Designing a nanobody against LytR

A glutamate on one of the target's helices stood out from the rest of the site, because in the starting complex it accepted hydrogen bonds from two binder side chains at once. The target was the sensory transduction protein LytR from Eubacteriales, possibly just one domain of it, and the binder was a nanobody of 121 residues. All structures and binding effects described here came from computation, and none was measured.

The target sequence was: MRKLAVQINNNYAFINPQNIILITRKDRKSVIYSVSKTYSVNESLGRLEQLLDNVSFFRCHKGYIVNVEMVAEFTPYGNKTYLVTLMNTNETALITIDKAKEFRQKYCLE

The starting nanobody was: QVQLVESGGGLVQAGGSLRLSCAASGFTFSKVNMHWYRQAPGKEREWVAAIYGRGGSIHYADSVKGRFTISRDNAKNTVYLQMNSLKPEDTAVYYCNVKLWYQDLTSKEYWGQGTQVTVSA

Predicted complex (target, then binder):
Amino acid sequence: MRKLAVQINNNYAFINPQNIILITRKDRKSVIYSVSKTYSVNESLGRLEQLLDNVSFFRCHKGYIVNVEMVAEFTPYGNKTYLVTLMNTNETALITIDKAKEFRQKYCLE
Amino acid sequence: QVQLVESGGGLVQAGGSLRLSCAASGFTFSKVNMHWYRQAPGKEREWVAAIYGRGGSIHYADSVKGRFTISRDNAKNTVYLQMNSLKPEDTAVYYCNVKLWYQDLTSKEYWGQGTQVTVSA
Repeated sequence: MRKLAVQINNNYAFINPQNIILITRKDRKSVIYSVSKTYSVNESLGRLEQLLDNVSFFRCHKGYIVNVEMVAEFTPYGNKTYLVTLMNTNETALITIDKAKEFRQKYCLE
Repeated sequence: QVQLVESGGGLVQAGGSLRLSCAASGFTFSKVNMHWYRQAPGKEREWVAAIYGRGGSIHYADSVKGRFTISRDNAKNTVYLQMNSLKPEDTAVYYCNVKLWYQDLTSKEYWGQGTQVTVSA
């Protein structure tokens, strides 16, 4: 089982990626929402994107990474954006039209 | 049409082994994550194991780690669950499951009809 190693303040923590729901930015930290716990970590979203499996996790917006297994719905949200709802949390993400095109190519049936 | 057909269940004594199979059709099997779930009488359905299509990542519920092994054969469109060291608590109907995404950005979850596993004391 491959754990995600992240830095919380001056210490390392190891997070089971299968429990991650989404990752976003708050207050100059990356915030990892998992099933049971929330982590505020030093790594940027770009760095976390590199560390995570790029099939299971999708950078759907400059401010969001989602666990594709946890995505519930895409709902139109203003112009050229969808709201992403996720299982097991009230937190939401956004996906741009261009990233939705990538999502369709990568995960959707023909 | 999407179909999932489980097989390999049966009656086995505690400590025994069974191998379940789930034959899949109607979608591109190699790209998708496959799951096993189980449901004991009077209980909620619980997740057991997953095997990811890309990268082949494997995940287990704590209650089965070290005893169960999930695998897939993409050439046969089949996912397997090797169950060893079976306990009476493993008695349940076992279901194969997949969630598929479509071009209109909707998803649908599919279940097999299940296969009964009964573990006698």

Numbering ran sequentially along each chain, without an antibody scheme. That glutamate was the target's E69, and its partners were N33 and H35 in the binder's CDR1. CDR2 lay against the target's Q18, V55 and S56 and reached the backbone of K106. CDR3 covered a largely hydrophobic patch formed by the target's V71, F74, Y82 and F103, and ran alongside its tail, C108 to E110. Each variant carried one binder mutation and was compared with the parent sequence, meaning the best design up to that point.

1. K99R, in CDR3, left the nanobody about as likely to bind, by the model. The lysine had donated a hydrogen bond to the backbone of the target's V71, whereas the arginine only grazed the target's M87. That particular bond therefore seemed dispensable, at least when a long, positive side chain remained. The parent sequence was kept.

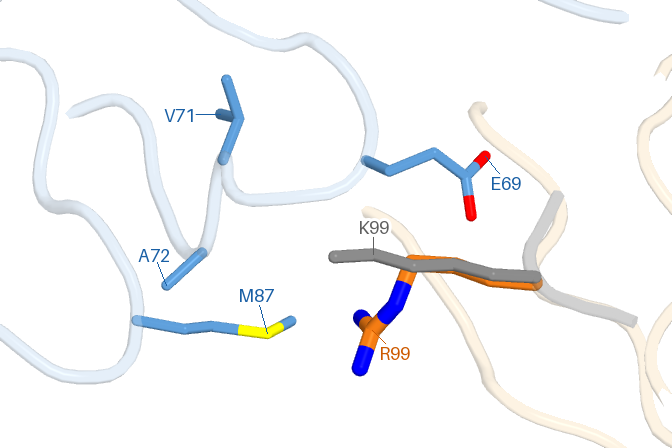
K99R near the target's E69, V71, A72 and M87, with the old side chain in gray, the new one in orange and target residues in blue. In every panel, a dashed line is a polar contact in that particular model; only those that persist from model to model count as bonds in the text.

2. Y52D, in CDR2, made binding less likely in the model. The tyrosine had rested against the target's S56, and the aspartate hardly reached V55. The binder's H35 gained packing against the target's E69, but evidently this did not make up for trading a broad ring for a short, charged group. The mutation was dropped.

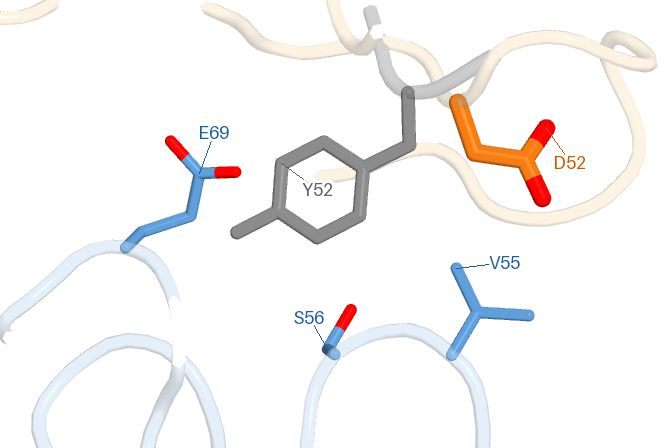
Y52D beside the target's V55, S56 and E69.

3. With Y52S, the model judged the nanobody much less likely to bind. It could no longer place the binder with confidence, so there were no new contacts to read. Serine kept a hydroxyl and added no charge, which suggested that the missing ring, previously against the target's S56, was the problem. The tyrosine stayed.

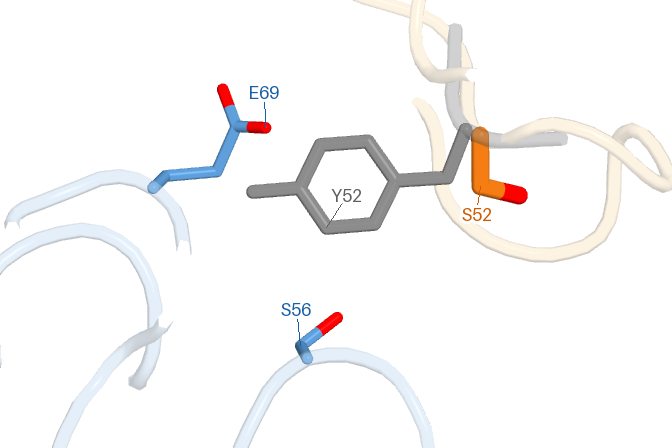
Y52S laid onto the earlier design's pose, with the target's S56 and E69.

4. L105I, in CDR3, lowered the predicted likelihood of binding. The leucine had nestled among the target's F74, Y82, F103 and R104, and the isoleucine kept three of these but lost F103. The two side chains have the same size and a similar hydrophobicity, so branching closer to the backbone probably spoiled the fit. Leucine was retained.

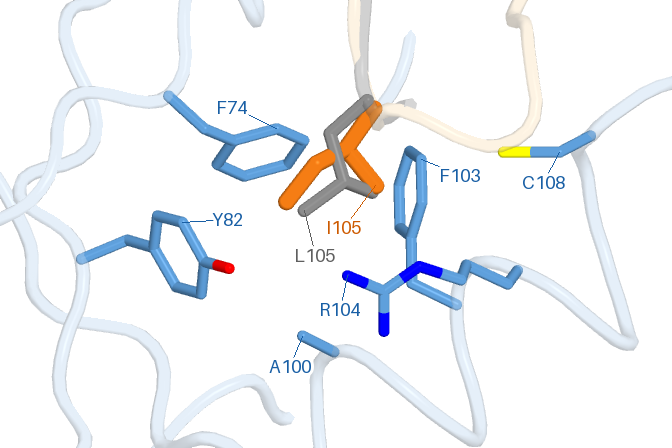
L105I among the target's F74, Y82, A100, F103, R104 and C108.

5. R54E, in CDR2, gave a nanobody that was more likely to bind, by the model. The arginine had leaned on the target's V55 and hydrogen-bonded to the backbone of K106, while the glutamate merely brushed V55. The contacts alone did not explain the gain. A negative charge may have been more comfortable than a positive one near that target lysine, although no salt bridge appeared. This variant became the parent sequence.

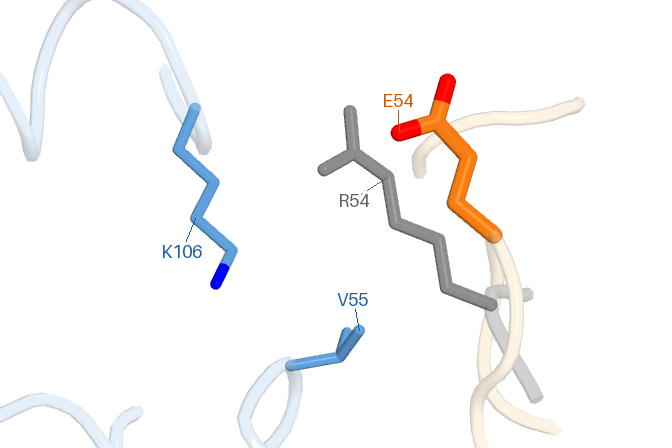
R54E with the target's V55 and K106.

6. Q103I, in CDR3, was predicted to be far less likely to bind. The glutamine had hydrogen-bonded to the backbone of the target's L109 and lain against E110, with a further bond from its own backbone to R104. Isoleucine kept the bond to R104, packed against that residue and bonded to L109 backbone to backbone, but it lost E110. A polar side chain able to donate hydrogen bonds seemed better suited to the target's tail, and the mutation was discarded.

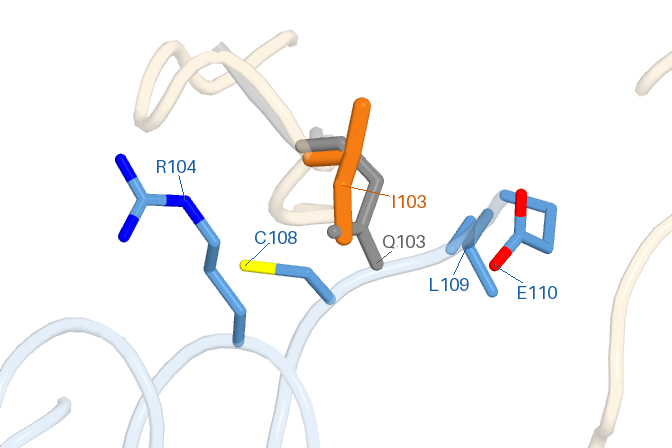
Q103I next to the target's R104, C108, L109 and E110.

7. After L105E, the modelled chance of binding fell sharply. No reliable placement of the binder emerged. The leucine had sat against the target's aromatic F74, Y82 and F103, where a carboxylate would have had to give up water for little return. The target's R104 was close by, but its positive charge apparently offered no rescue. The parent sequence stood.

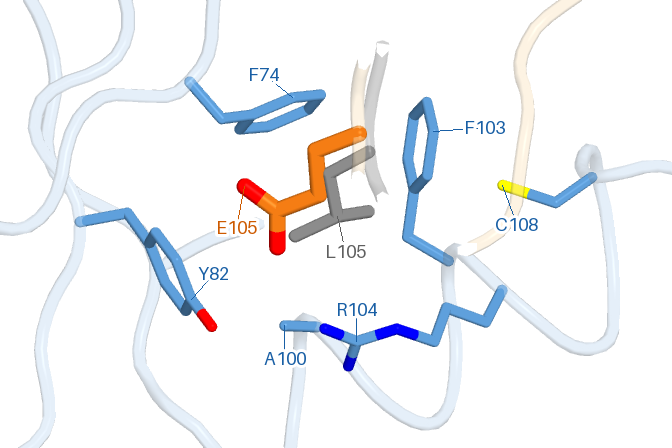
L105E overlaid on the earlier design's pose, with the target's F74, Y82, A100, F103, R104 and C108.

8. K99V left the nanobody much less likely to bind, according to the model. The docking became uncertain, and valine had no side-chain donor to replace the lysine's bond to the target's V71. Yet arginine had lost that bond without penalty. Length or positive charge, perhaps useful near the target's E69, was thus the more plausible requirement. Lysine was kept.

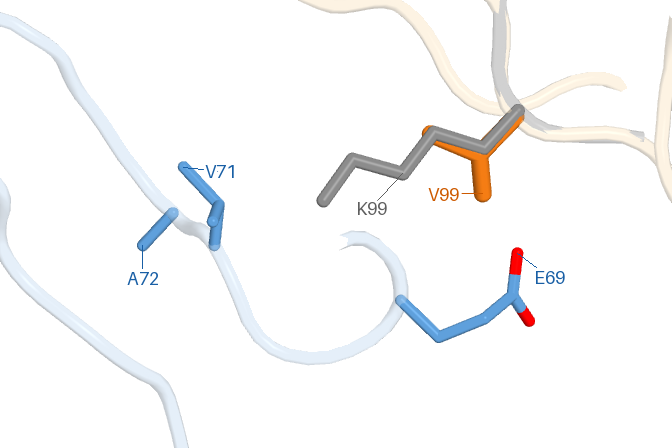
K99V laid onto the earlier design's pose, near the target's E69, V71 and A72.

9. For Y102V, in CDR3, the model made binding far less likely. The tyrosine had packed against the target's L109, and with valine no convincing complex formed. The smaller side chain may have covered that leucine poorly, or altered the loop next to the binder's W101, but neither idea could be checked without a dependable structure. The mutation was not carried forward.

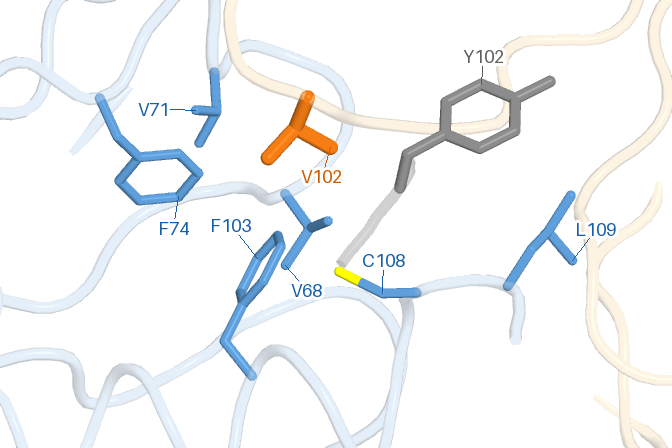
Y102V superimposed on the earlier design's pose, with the target's V68, V71, F74, F103, C108 and L109.

10. Y52P brought a steep drop in the predicted likelihood of binding. In this parent sequence the tyrosine touched both S56 and E69 of the target, whereas proline made no lasting contact. The binder's N33 also stopped packing against E69, though its framework residue W47 picked up the target's Q18. Losing the aromatic ring probably mattered again, and proline may also have strained the backbone. Tyrosine remained.

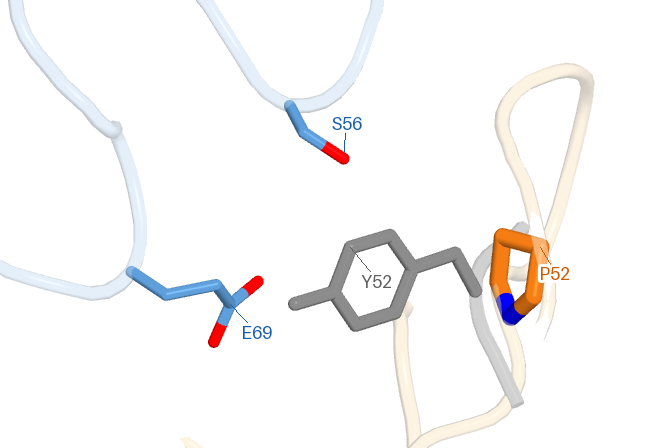
Y52P with the target's S56 and E69.

11. The model rated L105F much less likely to bind. Phenylalanine kept the target's F74, F103 and R104 and reached A100 and C108, but let go of Y82. Elsewhere, the binder's Q103 gained packing on the target's R104, while its W101 lost F74. The larger ring appeared to crowd the tryptophan with which it shared the patch, so touching more residues did not mean fitting better. Leucine stayed in place.

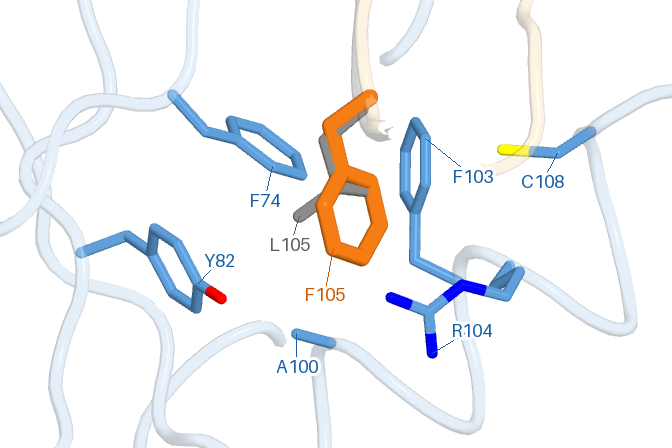
L105F among the target's F74, Y82, A100, F103, R104 and C108.

12. Y52D, this time in the parent sequence carrying R54E, made the nanobody far less likely to bind by the model. Contacts with the target's S56 and E69 gave way to a faint touch on V55, and the binder's H59 lost its hydrogen bond to the target's Q18. Besides removing the ring, the mutation put a second negative charge into this stretch of CDR2, near the target's E69, which might have explained the heavier penalty. It was rejected again.

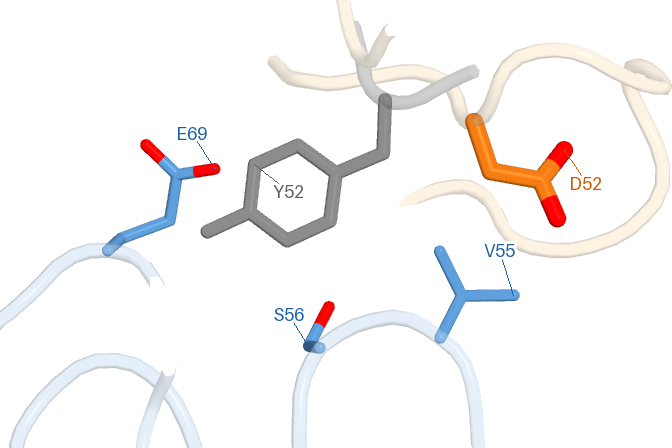
Y52D in the R54E background, beside the target's V55, S56 and E69.

13. S57F, in CDR2, raised the likelihood of binding in the model. The serine had only skimmed the target's D53 and S56, but the phenylalanine settled against D53 and V55. The binder's Y52 now packed on V55 as well. The ring seemed to fill unused space along this target loop, letting two aromatic side chains share the valine. R54E/S57F became the parent sequence.

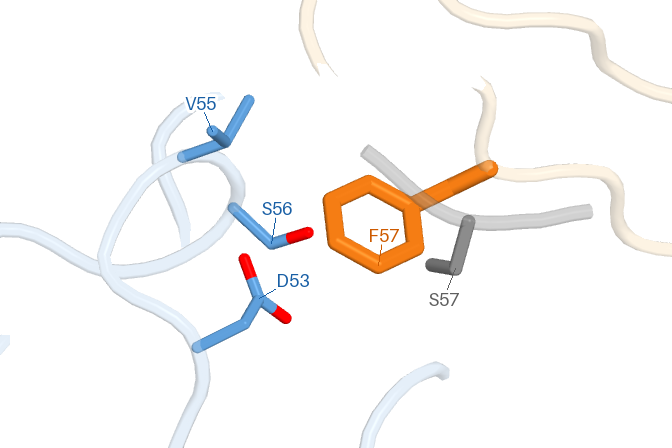
S57F against the target's D53, V55 and S56.

14. With Q103E, binding became much less likely in the prediction. The model found no trustworthy arrangement of the two chains. Glutamate has nearly the shape of glutamine, but its side chain could not donate a hydrogen bond to the backbone of the target's L109, and it would have brought negative charge up to E110. As with isoleucine, losing the amide was a plausible cause. Glutamine was retained.

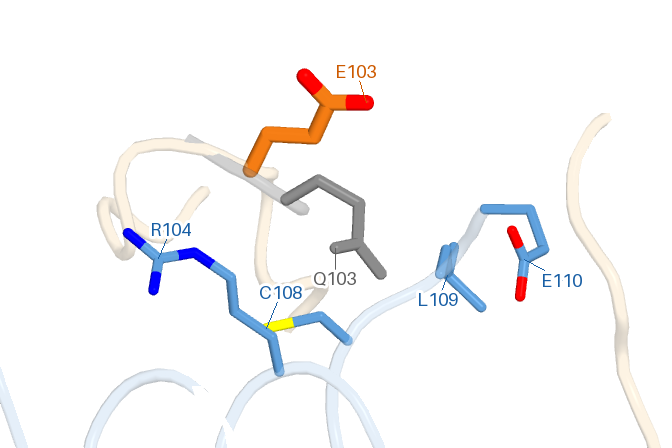
Q103E laid onto the earlier design's pose, with the target's R104, C108, L109 and E110.

15. S107T, in CDR3, was far less likely to bind, by the model. The serine had made only glancing contact with the target's A72, yet one added methyl group left the binder without a well-defined position. So light a contact did not account for the result, though a branched side chain may have disturbed the shape of CDR3. The parent sequence was unchanged.

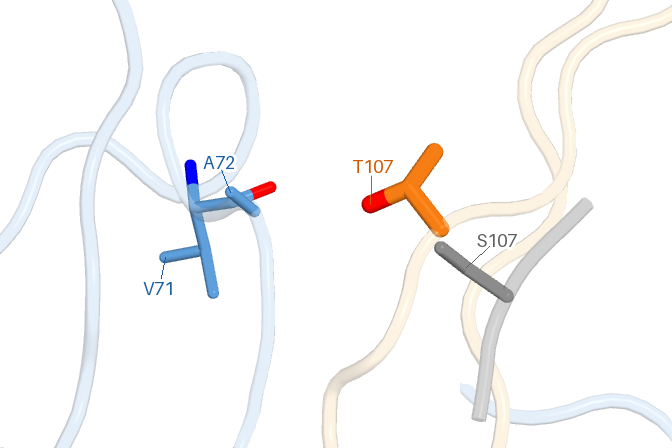
S107T overlaid on the earlier design's pose, near the target's V71 and A72.

16. W101H, in CDR3, greatly reduced the modelled likelihood of binding. Tryptophan had lain against the target's V71, F74, F103 and C108, with a backbone-to-backbone hydrogen bond to L109. With histidine the nanobody docked differently, and the new side chain met the target's Y77, L83 and T92 instead. The smaller, more polar ring was presumably unable to anchor CDR3 in the hydrophobic patch. Tryptophan stayed.

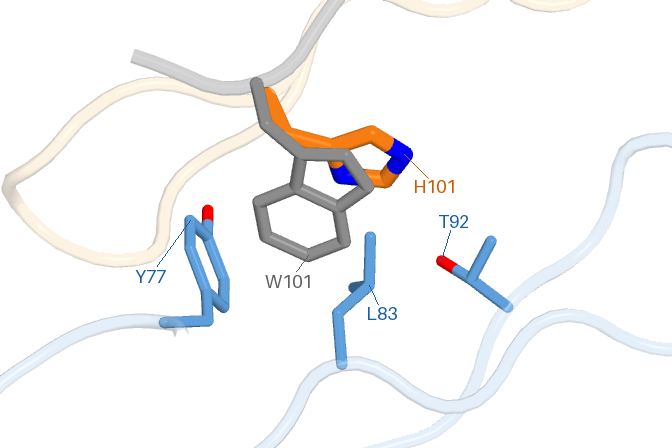
W101H with the old binder laid onto the new pose, showing the target's Y77, L83 and T92.

17. H59L, in CDR2, produced a variant that the model considered much less likely to bind. Histidine had packed against the target's M1 and Q18 and hydrogen-bonded to Q18. Leucine kept only the packing on Q18. Hydrophobic bulk alone apparently could not stand in for a flat ring with polar nitrogens, and the mutation was set aside.

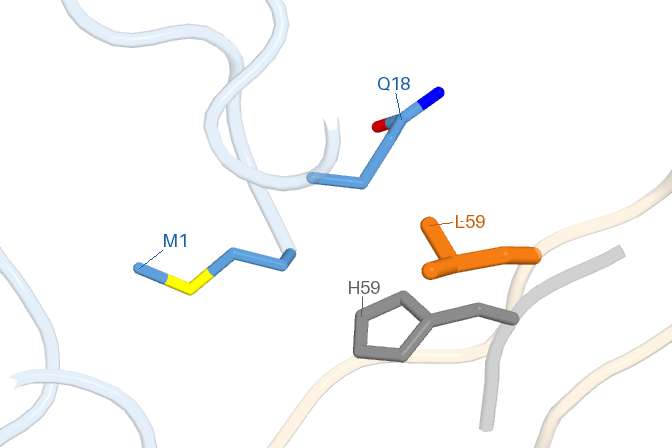
H59L with the target's M1 and Q18.

18. H59N also cut the predicted chance of binding by a wide margin. Although polar, asparagine likewise lost the target's M1 and the hydrogen bond to Q18, keeping just the packing on Q18. The binder's Y52 and F57 both came away from the target's V55 too. The position seemed to need histidine's reach and geometry along with its polarity, so histidine was kept.

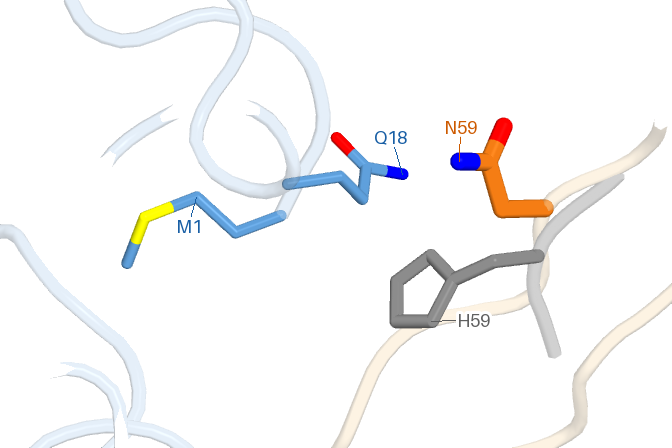
H59N with the target's M1 and Q18.

The best design overall was R54E/S57F. By the model, it was far more likely to bind than the starting nanobody, and its interface was predicted with confidence.

Its sequence was: QVQLVESGGGLVQAGGSLRLSCAASGFTFSKVNMHWYRQAPGKEREWVAAIYGEGGFIHYADSVKGRFTISRDNAKNTVYLQMNSLKPEDTAVYYCNVKLWYQDLTSKEYWGQGTQVTVSA

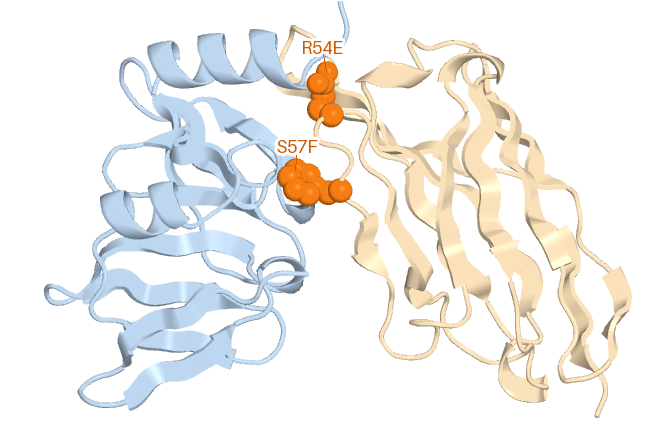
The whole final complex, with the target in pale blue, the binder in pale orange and the side chains that differ from the start as orange spheres.

The predictions favored a binder that anchored CDR3 on the target's hydrophobic patch, with tryptophan at 101 against V71, F74, F103 and C108, and leucine at 105 against F74, Y82, F103 and R104. Histidine at 101 and a differently branched, larger or charged residue at 105 all did worse. Along the target's tail, the model preferred glutamine's neutral amide at binder position 103. It also preferred tyrosine to valine at 102, serine to threonine at 107, and a long, positive side chain at 99.

In CDR2, the predictions favored aromatic rings at 52 and 57 over the target's loop from D53 to S56, histidine at 59 against M1 and Q18, and glutamate over arginine at 54. In CDR1, N33 and H35 still held the target's E69, and K31 bonded to the backbone of C108, though none of the three was varied. What this target appeared to want, in the model, was a close fit, and the changes to avoid were removing the rings at 52, 59, 101 and 102, crowding position 105, and placing negative charge at 52, 103 or 105.